Designing an antibody Fv against a HicB-like antitoxin

A strand histidine, able both to pack and to hydrogen bond, is the most distinctive residue of this site on the HicB-like antitoxin domain-containing protein from Chloroflexota. The site also takes in a proline-glycine loop and a helix with hydrophobic and acidic side chains. All structures and changes in binding described here were computed, and none was confirmed by measurement.

Target sequence: MDFAKILQSKLEADGSMRHILLYTDEDGAWCASVPSLPGCHSQGATREETLVNIKEAIALYVEALKEDGVPVPDEPEIMVLEQV

Starting Fv, numbered sequentially along each chain: VH: EVQLQESGPSLVKPSQTLSLTCSVTGDSITKSFWSWIRKFPGNKLEYMGYIYGKNNPLYHPSLKSRISITRDTSKNQYYLQLNSVTTEDTATYYCARFRSTYWGQGTSVTVSS VL: DIVLTQSPATLSVTPGDSVSLSCRASQSIQRQLHWYQQKSHESPRLLIKYATMSASGIPSRFSGSGSGTDFTLSINSVETEDFGMYFCQQPFSFPPTFGGGTKLEIK

Predicted structure:
């Protein structure tokens, strides 16, 4: 039984800053997700590797949206993580 | 036009490793996300995982201990390995470009003695 | 995991009828829902992306609506080639998940 520690961070990718949720899973692997880009995720063995991976994932995700003709979501100025 | 084609054995014995290849034409596998999806008897679909970027796989948690997705950019191919298969792994396996674009035709795999 | 519940499981209709297929998500997935058609012995074919956007080459009789948790695929004047399985799929959260499907069959 482990509590995942969720860290909020900002990362430059696709020409803009994106809010990143960074956390570890039950096995201690690092995970990242991008709330403004639903389904954009990465994993890595270390925090640093995971940030590199999520930056690459963001770039590919945004290109896929453009290919699909879907507007790329803007990044909100304020993002708050709350437990409800 | 993007096209994907699965290849590999149609019969695998329990406890062995299932190995499949997806050959991609019309797009580079260095772009986008490349998935493996399977369809069980009874029409249930399961997303197994994907690979993107330099070599960054993401796996379904239930398969994490026995799945491997890899690629060879020089051949424009990506691969599925599923270790320690059981009869519950009998399914049609599809490769697909992630986020609802192109799918292969599927390859039927039976796990049986 | 996000559960997608499709209803009904089977629809029996006559060509020319108009029908609606339902997909409900266990939590909000915004507009991150895709609809696929799968005929016997074929791979899935994308019909509707992002809940409402028609995929390339899809006949106008197919349309999608909804957001949040409740989604609908509508087929206006069913044609004989439309019979088969229909799946909804969400890429909103990992792992992506599929609904159990709706079989559209001839009455």
């Amino acid at each position: 039984m482990d509590f995942a520690k969720i860290l909020q961070s900002k990362l430059e990718a696709d020409g803009s800053m994106r809010h990143i949720l960074l956390y570890t899973d039950e096995d201690g692997a690092w995970c990242a997700s991008v709330p403004s880009l639903p389904g954009c995720h990465s994993q890595g063995a270390t925090r640093e590797e995971t940030l590199v991976n999520i930056k690459e994932a963001i770039a590919l995700y945004v290109e896929a949206l453009k290919e699909d003709g879907v507007p790329v979501p803007d990044e909100p100025e304020i993002m708050v993580l709350e437990q409800v | 036009e993007v096209q994907l084609q699965e290849s590999g054995p149609s019969l695998v014995k329990p406890s062995q490793t299932l190995s499949l290849t997806c050959s991609v034409t019309g797009d580079s596998i260095t772009k986008s996300f490349w998935s493996w999806i399977r369809k069980f008897p009874g029409n249930k679909l399961e997303y197994m995982g994907y690979i993107y970027g330099k070599n960054n796989p993401l796996y379904h948690p239930s398969l994490k201990s026995r799945i491997s997705i890899t690629r060879d950019t020089s051949k424009n191919q990506y691969y599925l390995q599923l270790n320690s298969v059981t009869t519950e792994d009998t399914a049609t396996y599809y490769c697909a470009r992630f986020r609802s674009t192109y799918w292969g035709q599927g390859t039927s795999v039976t796990v049986s003695s | 995991d996000i559960v997608l519940t499709q209803s009904p499981a089977t629809l029996s209709v006559t060509p020319g009828d108009s029908v609606s297929l339902s997909c409900r998500a266990s939590q909000s997935i915004q507009r991150q829902l895709h609809w696929y058609q799968q005929k016997s012995h074929e791979s899935p074919r994308l019909l509707i992306k992002y809940a409402t956007m028609s995929a390339s080459g899809i006949p106008s009789r197919f349309s999608g609506s909804g957001s949040g948790t409740d989604f609908t695929l509508s087929i206006n004047s069913v044609e004989t080639e439309d019979f088969g399985m229909y799946f909804c799929q969400q890429p909103f959260s990992f792992p992506p998940t599929f609904g159990g499907g709706t079989k559209l069959e001839i009455k």

At the start, heavy-chain L58 and light-chain F94 lay against that histidine, target H41. Heavy-chain F33 and Y52 covered A57 and L60 on the target helix, while light-chain Q32 and F92 met target P38. This design was the first baseline, meaning the best design so far, from which each variant was made.

The variant with heavy-chain N56P and light-chain F92I was predicted to bind far less strongly than the baseline. N56, in CDR-H2, had hydrogen bonded to target E56, and F92, in CDR-L3, had rested on target P38 with a backbone hydrogen bond to G39. Proline cannot donate a hydrogen bond and isoleucine lacks a flat ring, but no reliable pose emerged to show which mattered.

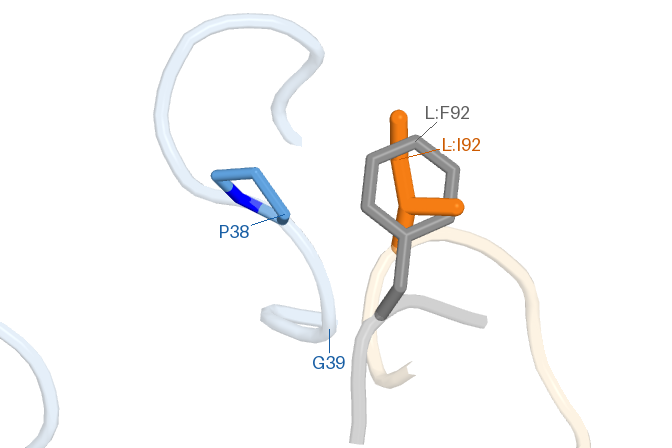
Light-chain F92I near target P38 and G39, with the old side chain gray, the new one orange and target residues blue. These views use one predicted model apiece and draw its polar contacts as dashes; only those that persist from model to model count as bonds in the text.

Heavy-chain T30S and R99K with light-chain S93F reduced predicted target engagement. Of the original residues, only R99 in CDR-H3 had substantial contacts, bonding to the target P38 backbone and leaning on Y61. Lysine may not reproduce those, although the variant's placement was uncertain and the other mutations could have contributed.

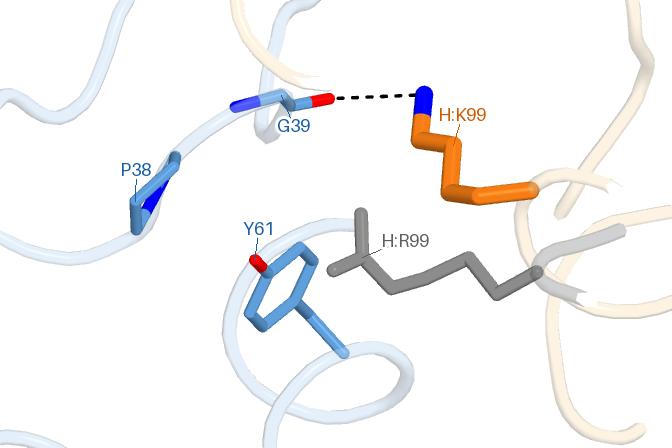
Heavy-chain R99K with target P38, G39 and Y61.

Heavy-chain K31V with light-chain Q32G greatly destabilized the modelled complex. K31 had only grazed target L60, whereas Q32 in CDR-L1 had sat against target P38. Glycine would remove that packing and might loosen the loop, but there was no dependable structure to check.

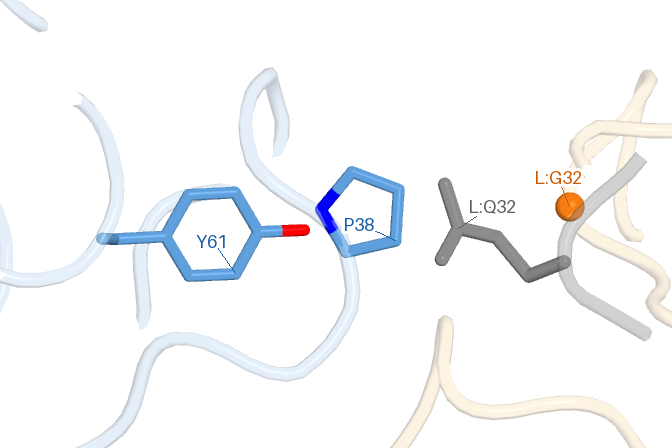
Light-chain Q32G with target P38 and Y61.

Next came heavy-chain Y52N and N56R with light-chain F94V, and this binder was predicted to bind more strongly. R56 formed a salt bridge with target E56 and a hydrogen bond to N53, a plausible benefit of a long cation beside an acidic helix. The smaller N52 kept target L60 but gave up A57, and V94 still touched target H41. Elsewhere, heavy-chain K54 settled onto target E56 and L60, while light-chain K49 lost its salt bridge to target D68. All three mutations entered the baseline together.

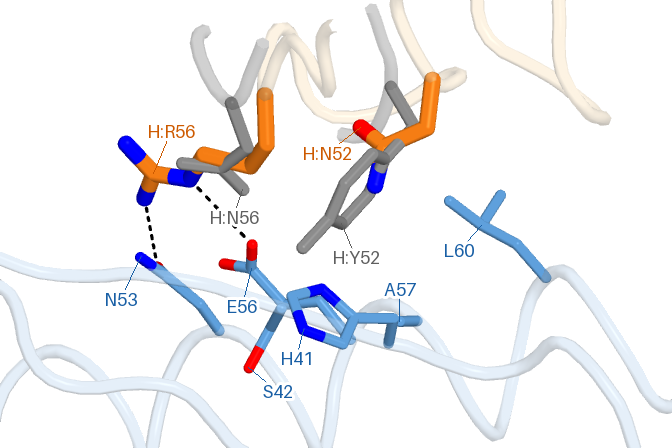
Heavy-chain Y52N and N56R with target N53, E56, A57 and L60.

The binder bearing heavy-chain L58H and light-chain Q32Y was expected to stick less well than the new baseline. H58 still met target H41 and Y32 still met target P38, so the contacts did not explain the decline.

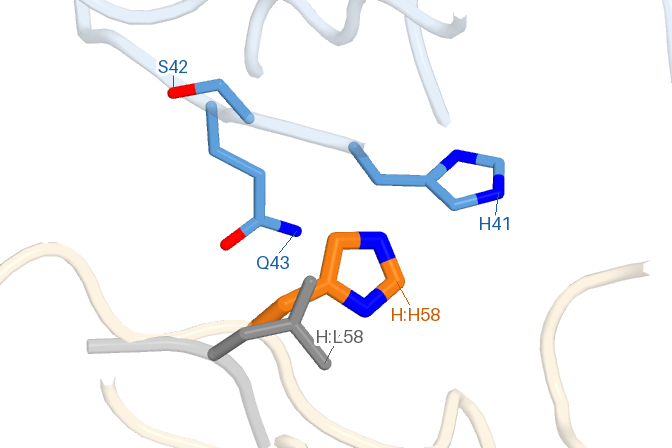
Heavy-chain L58H with target H41, S42 and Q43.

In the prediction, the heavy-chain K54S and R56N variant seemed to bind far less strongly, and it could not be placed reliably. K54 had lain across target E56 and L60, and R56 had paired with E56. Removing both positive charges beside that glutamate was a likely cost.

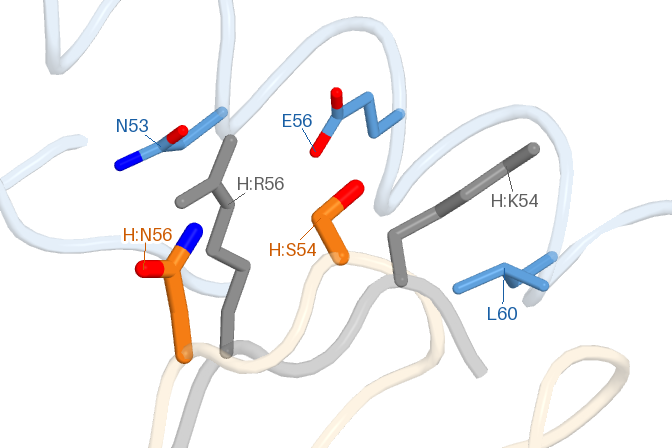
Heavy-chain K54S and R56N laid onto the earlier pose, with target N53, E56 and L60.

Heavy-chain L58V alone sharply reduced computed engagement and left no trustworthy pose. Leucine had packed against target H41. Valine is also hydrophobic, but it is shorter and branches nearer the backbone, which suggests that reach and shape mattered at this CDR-H2 position.

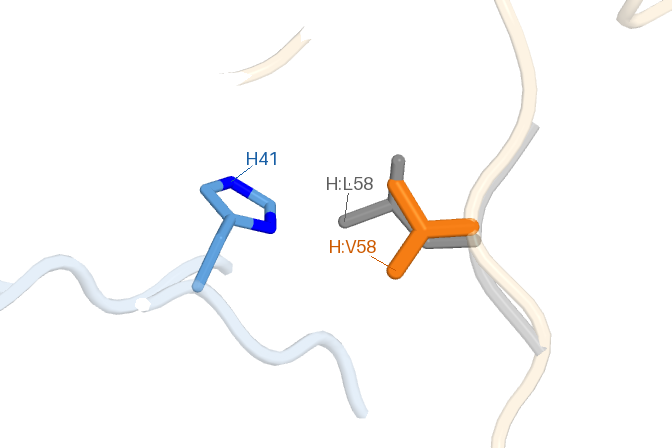
Heavy-chain L58V laid onto the earlier pose, with target H41.

Light-chain K49A stabilized the modelled complex and was carried forward. This framework lysine no longer had a steady target contact, and alanine made none, so the effect was presumably indirect. Heavy-chain K31 and K64 gained packing on target E67 and D27 respectively, and heavy-chain Y59 gained a backbone hydrogen bond to target Q43. In exchange, heavy-chain R99 lost hydrogen bonds to target P38 and Y61, and light-chain Y50 left target V70.

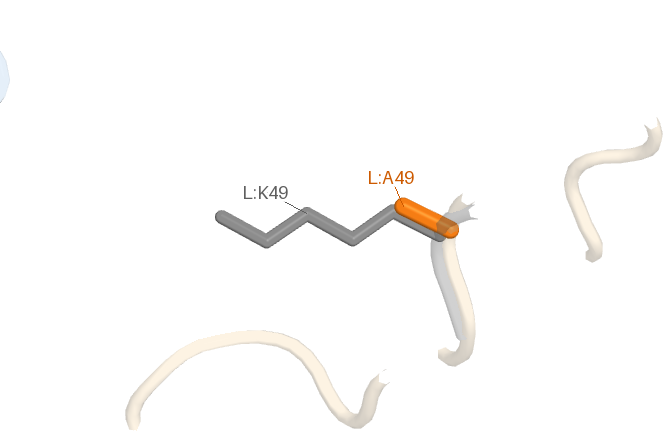
Light-chain K49A, with the old binder laid onto the new pose and no target residue close enough to draw.

With heavy-chain L58H and F98W, binding was predicted to be far weaker. L58 had spanned target H41, S42 and Q43, and F98 in CDR-H3 had nestled against target Y61, A64 and L65. Tryptophan may have been too bulky, but the pose was unresolved and L58H had already appeared in a poorer variant.

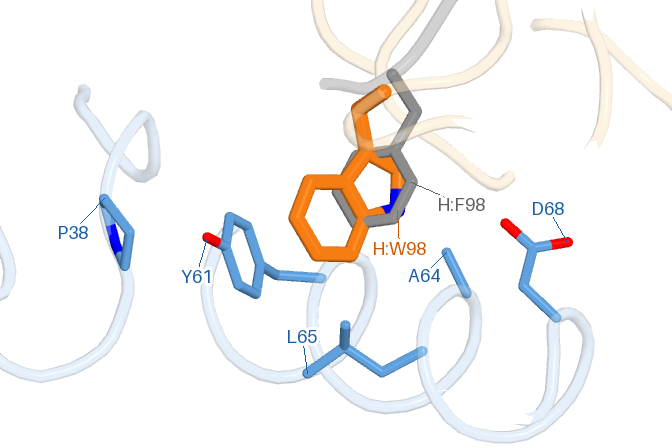
Heavy-chain F98W with target Y61, A64 and L65.

The binder carrying heavy-chain G53Y and R56N plus light-chain S93D was expected to stick far worse, and its position was uncertain. G53 had only brushed target L60, and S93 target M1 and H41. A ring replacing glycine could have strained CDR-H2, on top of losing the arginine that paired with target E56.

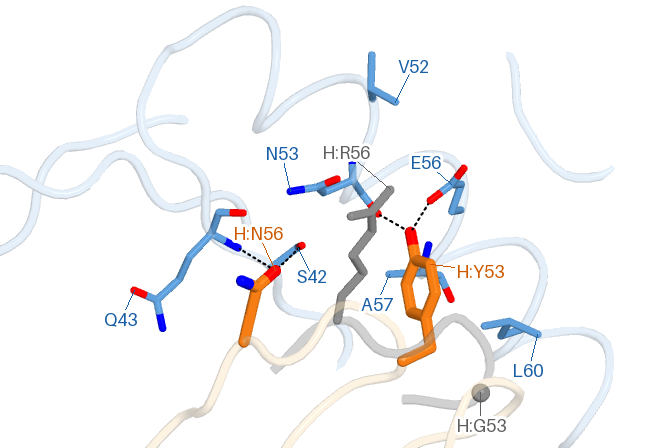
Heavy-chain G53Y and R56N with target N53, E56 and L60.

The heavy-chain K31Y and F33L variant appeared far weaker in computed binding, with no settled pose. In CDR-H1, K31 had formed a salt bridge with target E67, and F33 had covered target A57, L60 and Y61. Losing either the charge or that broad ring could have been responsible.

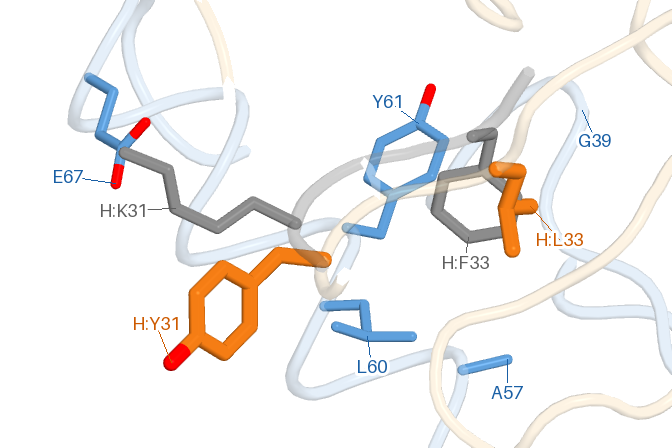
Heavy-chain K31Y and F33L laid onto the earlier pose, with target A57, L60, Y61 and E67.

Heavy-chain L58I and F98Y with light-chain V94Y greatly reduced predicted engagement. L58 and V94 had both touched target H41, and F98 had faced target Y61, A64 and L65. Crowding at the histidine or a hydroxyl in the hydrophobic patch might explain it, but no convincing complex was obtained.

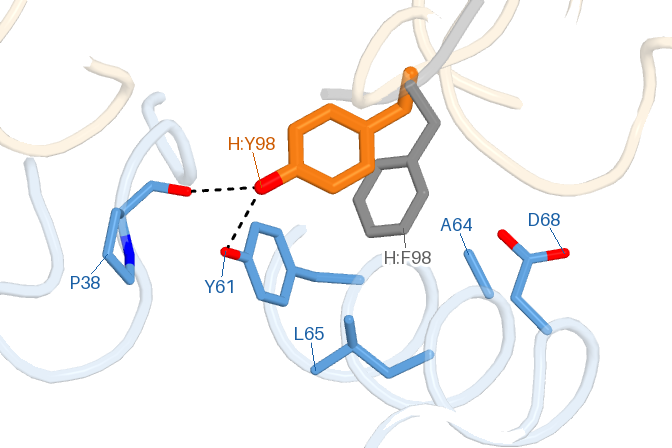
Heavy-chain F98Y with target Y61, A64 and L65.

Heavy-chain S32G with light-chain P91R severely destabilized the computed complex, leaving its geometry unclear. S32 had barely reached the target helix, but P91 had fitted against target P38 and made backbone hydrogen bonds to G39 and H41. Proline may have held CDR-L3 in the shape those bonds needed.

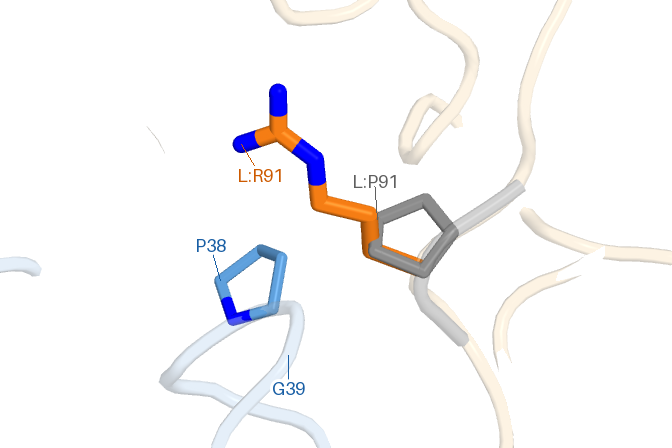
Light-chain P91R laid onto the earlier pose, with target P38 and G39.

Heavy-chain F33R was tried alone and was predicted to bind far more weakly. No reliable pose was found, but the mutation put a charge where a ring had covered target A57, L60 and Y61. That nonpolar surface probably offered little to repay stripping water from arginine.

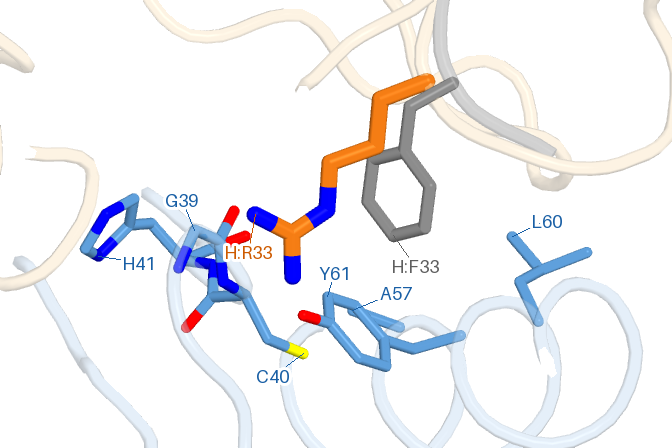
Heavy-chain F33R laid onto the earlier pose, with target A57, L60 and Y61.

The binder bearing heavy-chain R56N and light-chain Q32N was expected to stick about as well as the baseline, which stayed unchanged. N56 still packed against target N53 but lost the hydrogen bond to it and the E56 salt bridge. N32 kept target P38 without bonding to the P35 backbone, and heavy-chain Y50 gained packing on target H41. The arginine thus looked dispensable here, shifting suspicion toward the mutations that had accompanied R56N earlier.

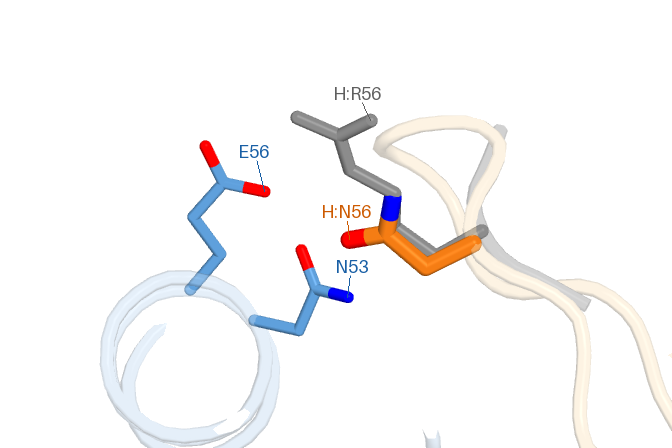
Heavy-chain R56N with target N53 and E56.

The variant with heavy-chain R56H and light-chain Q32W and S93T seemed, by computation, to bind less strongly. H56 kept target N53 but lost the salt bridge, W32 met target P38 and P73 without bonding to P35, and T93 made no steady contact. Heavy-chain R97 and R99 gained contacts on the target helix, but heavy-chain K31 lost packing on target E67, as did L58 on target S42 and Q43. The bulky tryptophan may have shifted the fit.

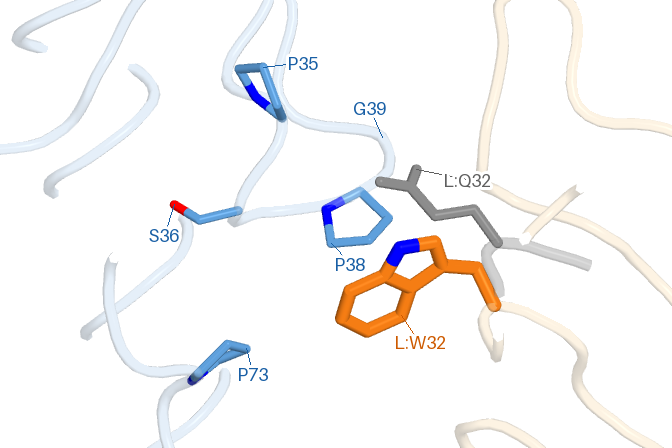
Light-chain Q32W with target P35, P38 and P73.

Heavy-chain Y50L with light-chain P96E improved predicted engagement, and both were kept. L50 gave up the tyrosine's hydrogen bond to the target H41 backbone. E96 in CDR-L3 packed against H41 and hydrogen bonded to it, where proline had made no steady contact. Glutamate is a natural partner for histidine, and the smaller leucine may have made room, though neither was tested alone. New packing also joined heavy-chain P61 to target D25, heavy-chain R99 to target V70, and light-chain F92 to target L21.

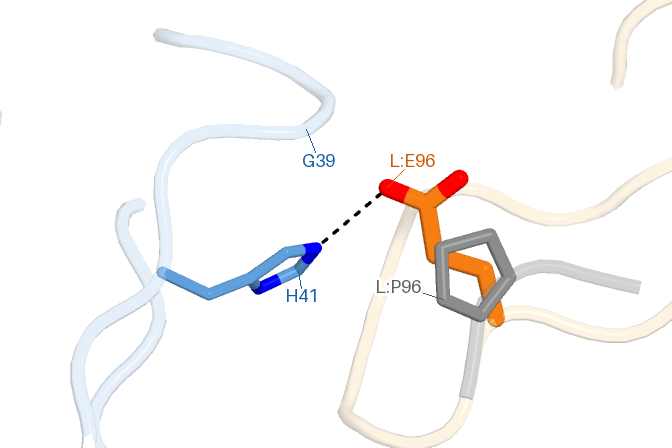
Light-chain P96E with target G39 and H41.

Heavy-chain G53S, P57R and R99V destabilized the modelled complex. Positions 53 and 57 still only skimmed target L60 and Q43, while V99 met target Y61, A64 and L65 in place of arginine's L65 and V70. Despite gains elsewhere, including a hydrogen bond from heavy-chain S100 to target D68, heavy-chain F33 lost target A57 and F98 lost target A64. Unseating those rings may have outweighed the gains.

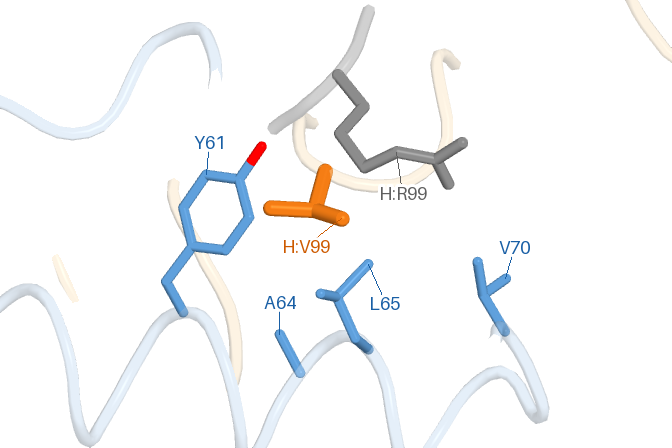
Heavy-chain R99V with target Y61, A64, L65 and V70.

The best design overall carried heavy-chain Y50L, Y52N and N56R with light-chain K49A, F94V and P96E. It was predicted to bind far better than the start, with a confidently modelled interface.

Final sequence: VH: EVQLQESGPSLVKPSQTLSLTCSVTGDSITKSFWSWIRKFPGNKLEYMGLINGKNRPLYHPSLKSRISITRDTSKNQYYLQLNSVTTEDTATYYCARFRSTYWGQGTSVTVSS VL: DIVLTQSPATLSVTPGDSVSLSCRASQSIQRQLHWYQQKSHESPRLLIAYATMSASGIPSRFSGSGSGTDFTLSINSVETEDFGMYFCQQPFSVPETFGGGTKLEIK

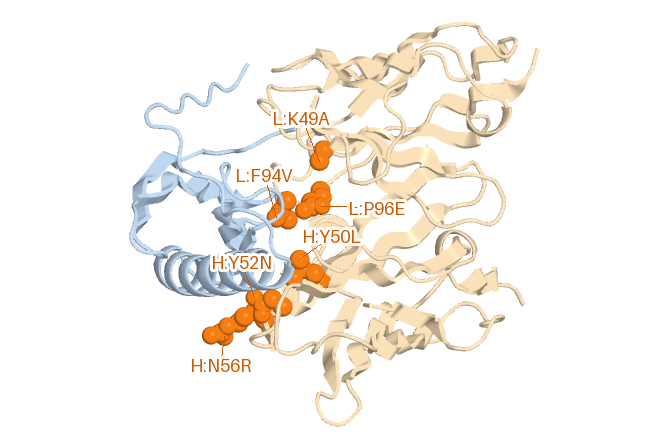
The final complex, with the target pale blue, the binder pale orange and side chains that differ from the start as orange spheres.

For this target, the predictions favored nonpolar rings on the helix, with heavy-chain F33 over target A57, L60 and Y61, and heavy-chain F98 over target Y61, A64 and L65. Around target H41 they favored leucine at heavy-chain 58, a compact valine at light-chain 94 and a hydrogen-bonding glutamate at light-chain 96. The target's P38 and G39 loop suited light-chain P91 and a modest amide at light-chain 32. Positive heavy-chain residues complemented the acids, with K31 at target E67, K54 and the more replaceable R56 at target E56, K64 at target D25 and D27, and R97 at target D68. At light-chain 49, however, alanine was preferred to a lysine with no target partner.

The clearest things to avoid, each tested alone, were arginine at heavy-chain 33 and valine at heavy-chain 58. The predictions also leaned against larger rings at heavy-chain 98, glycine or aromatics at light-chain 32, and replacing heavy-chain G53 or R99 or light-chain P91, though those warnings came only from combined mutations.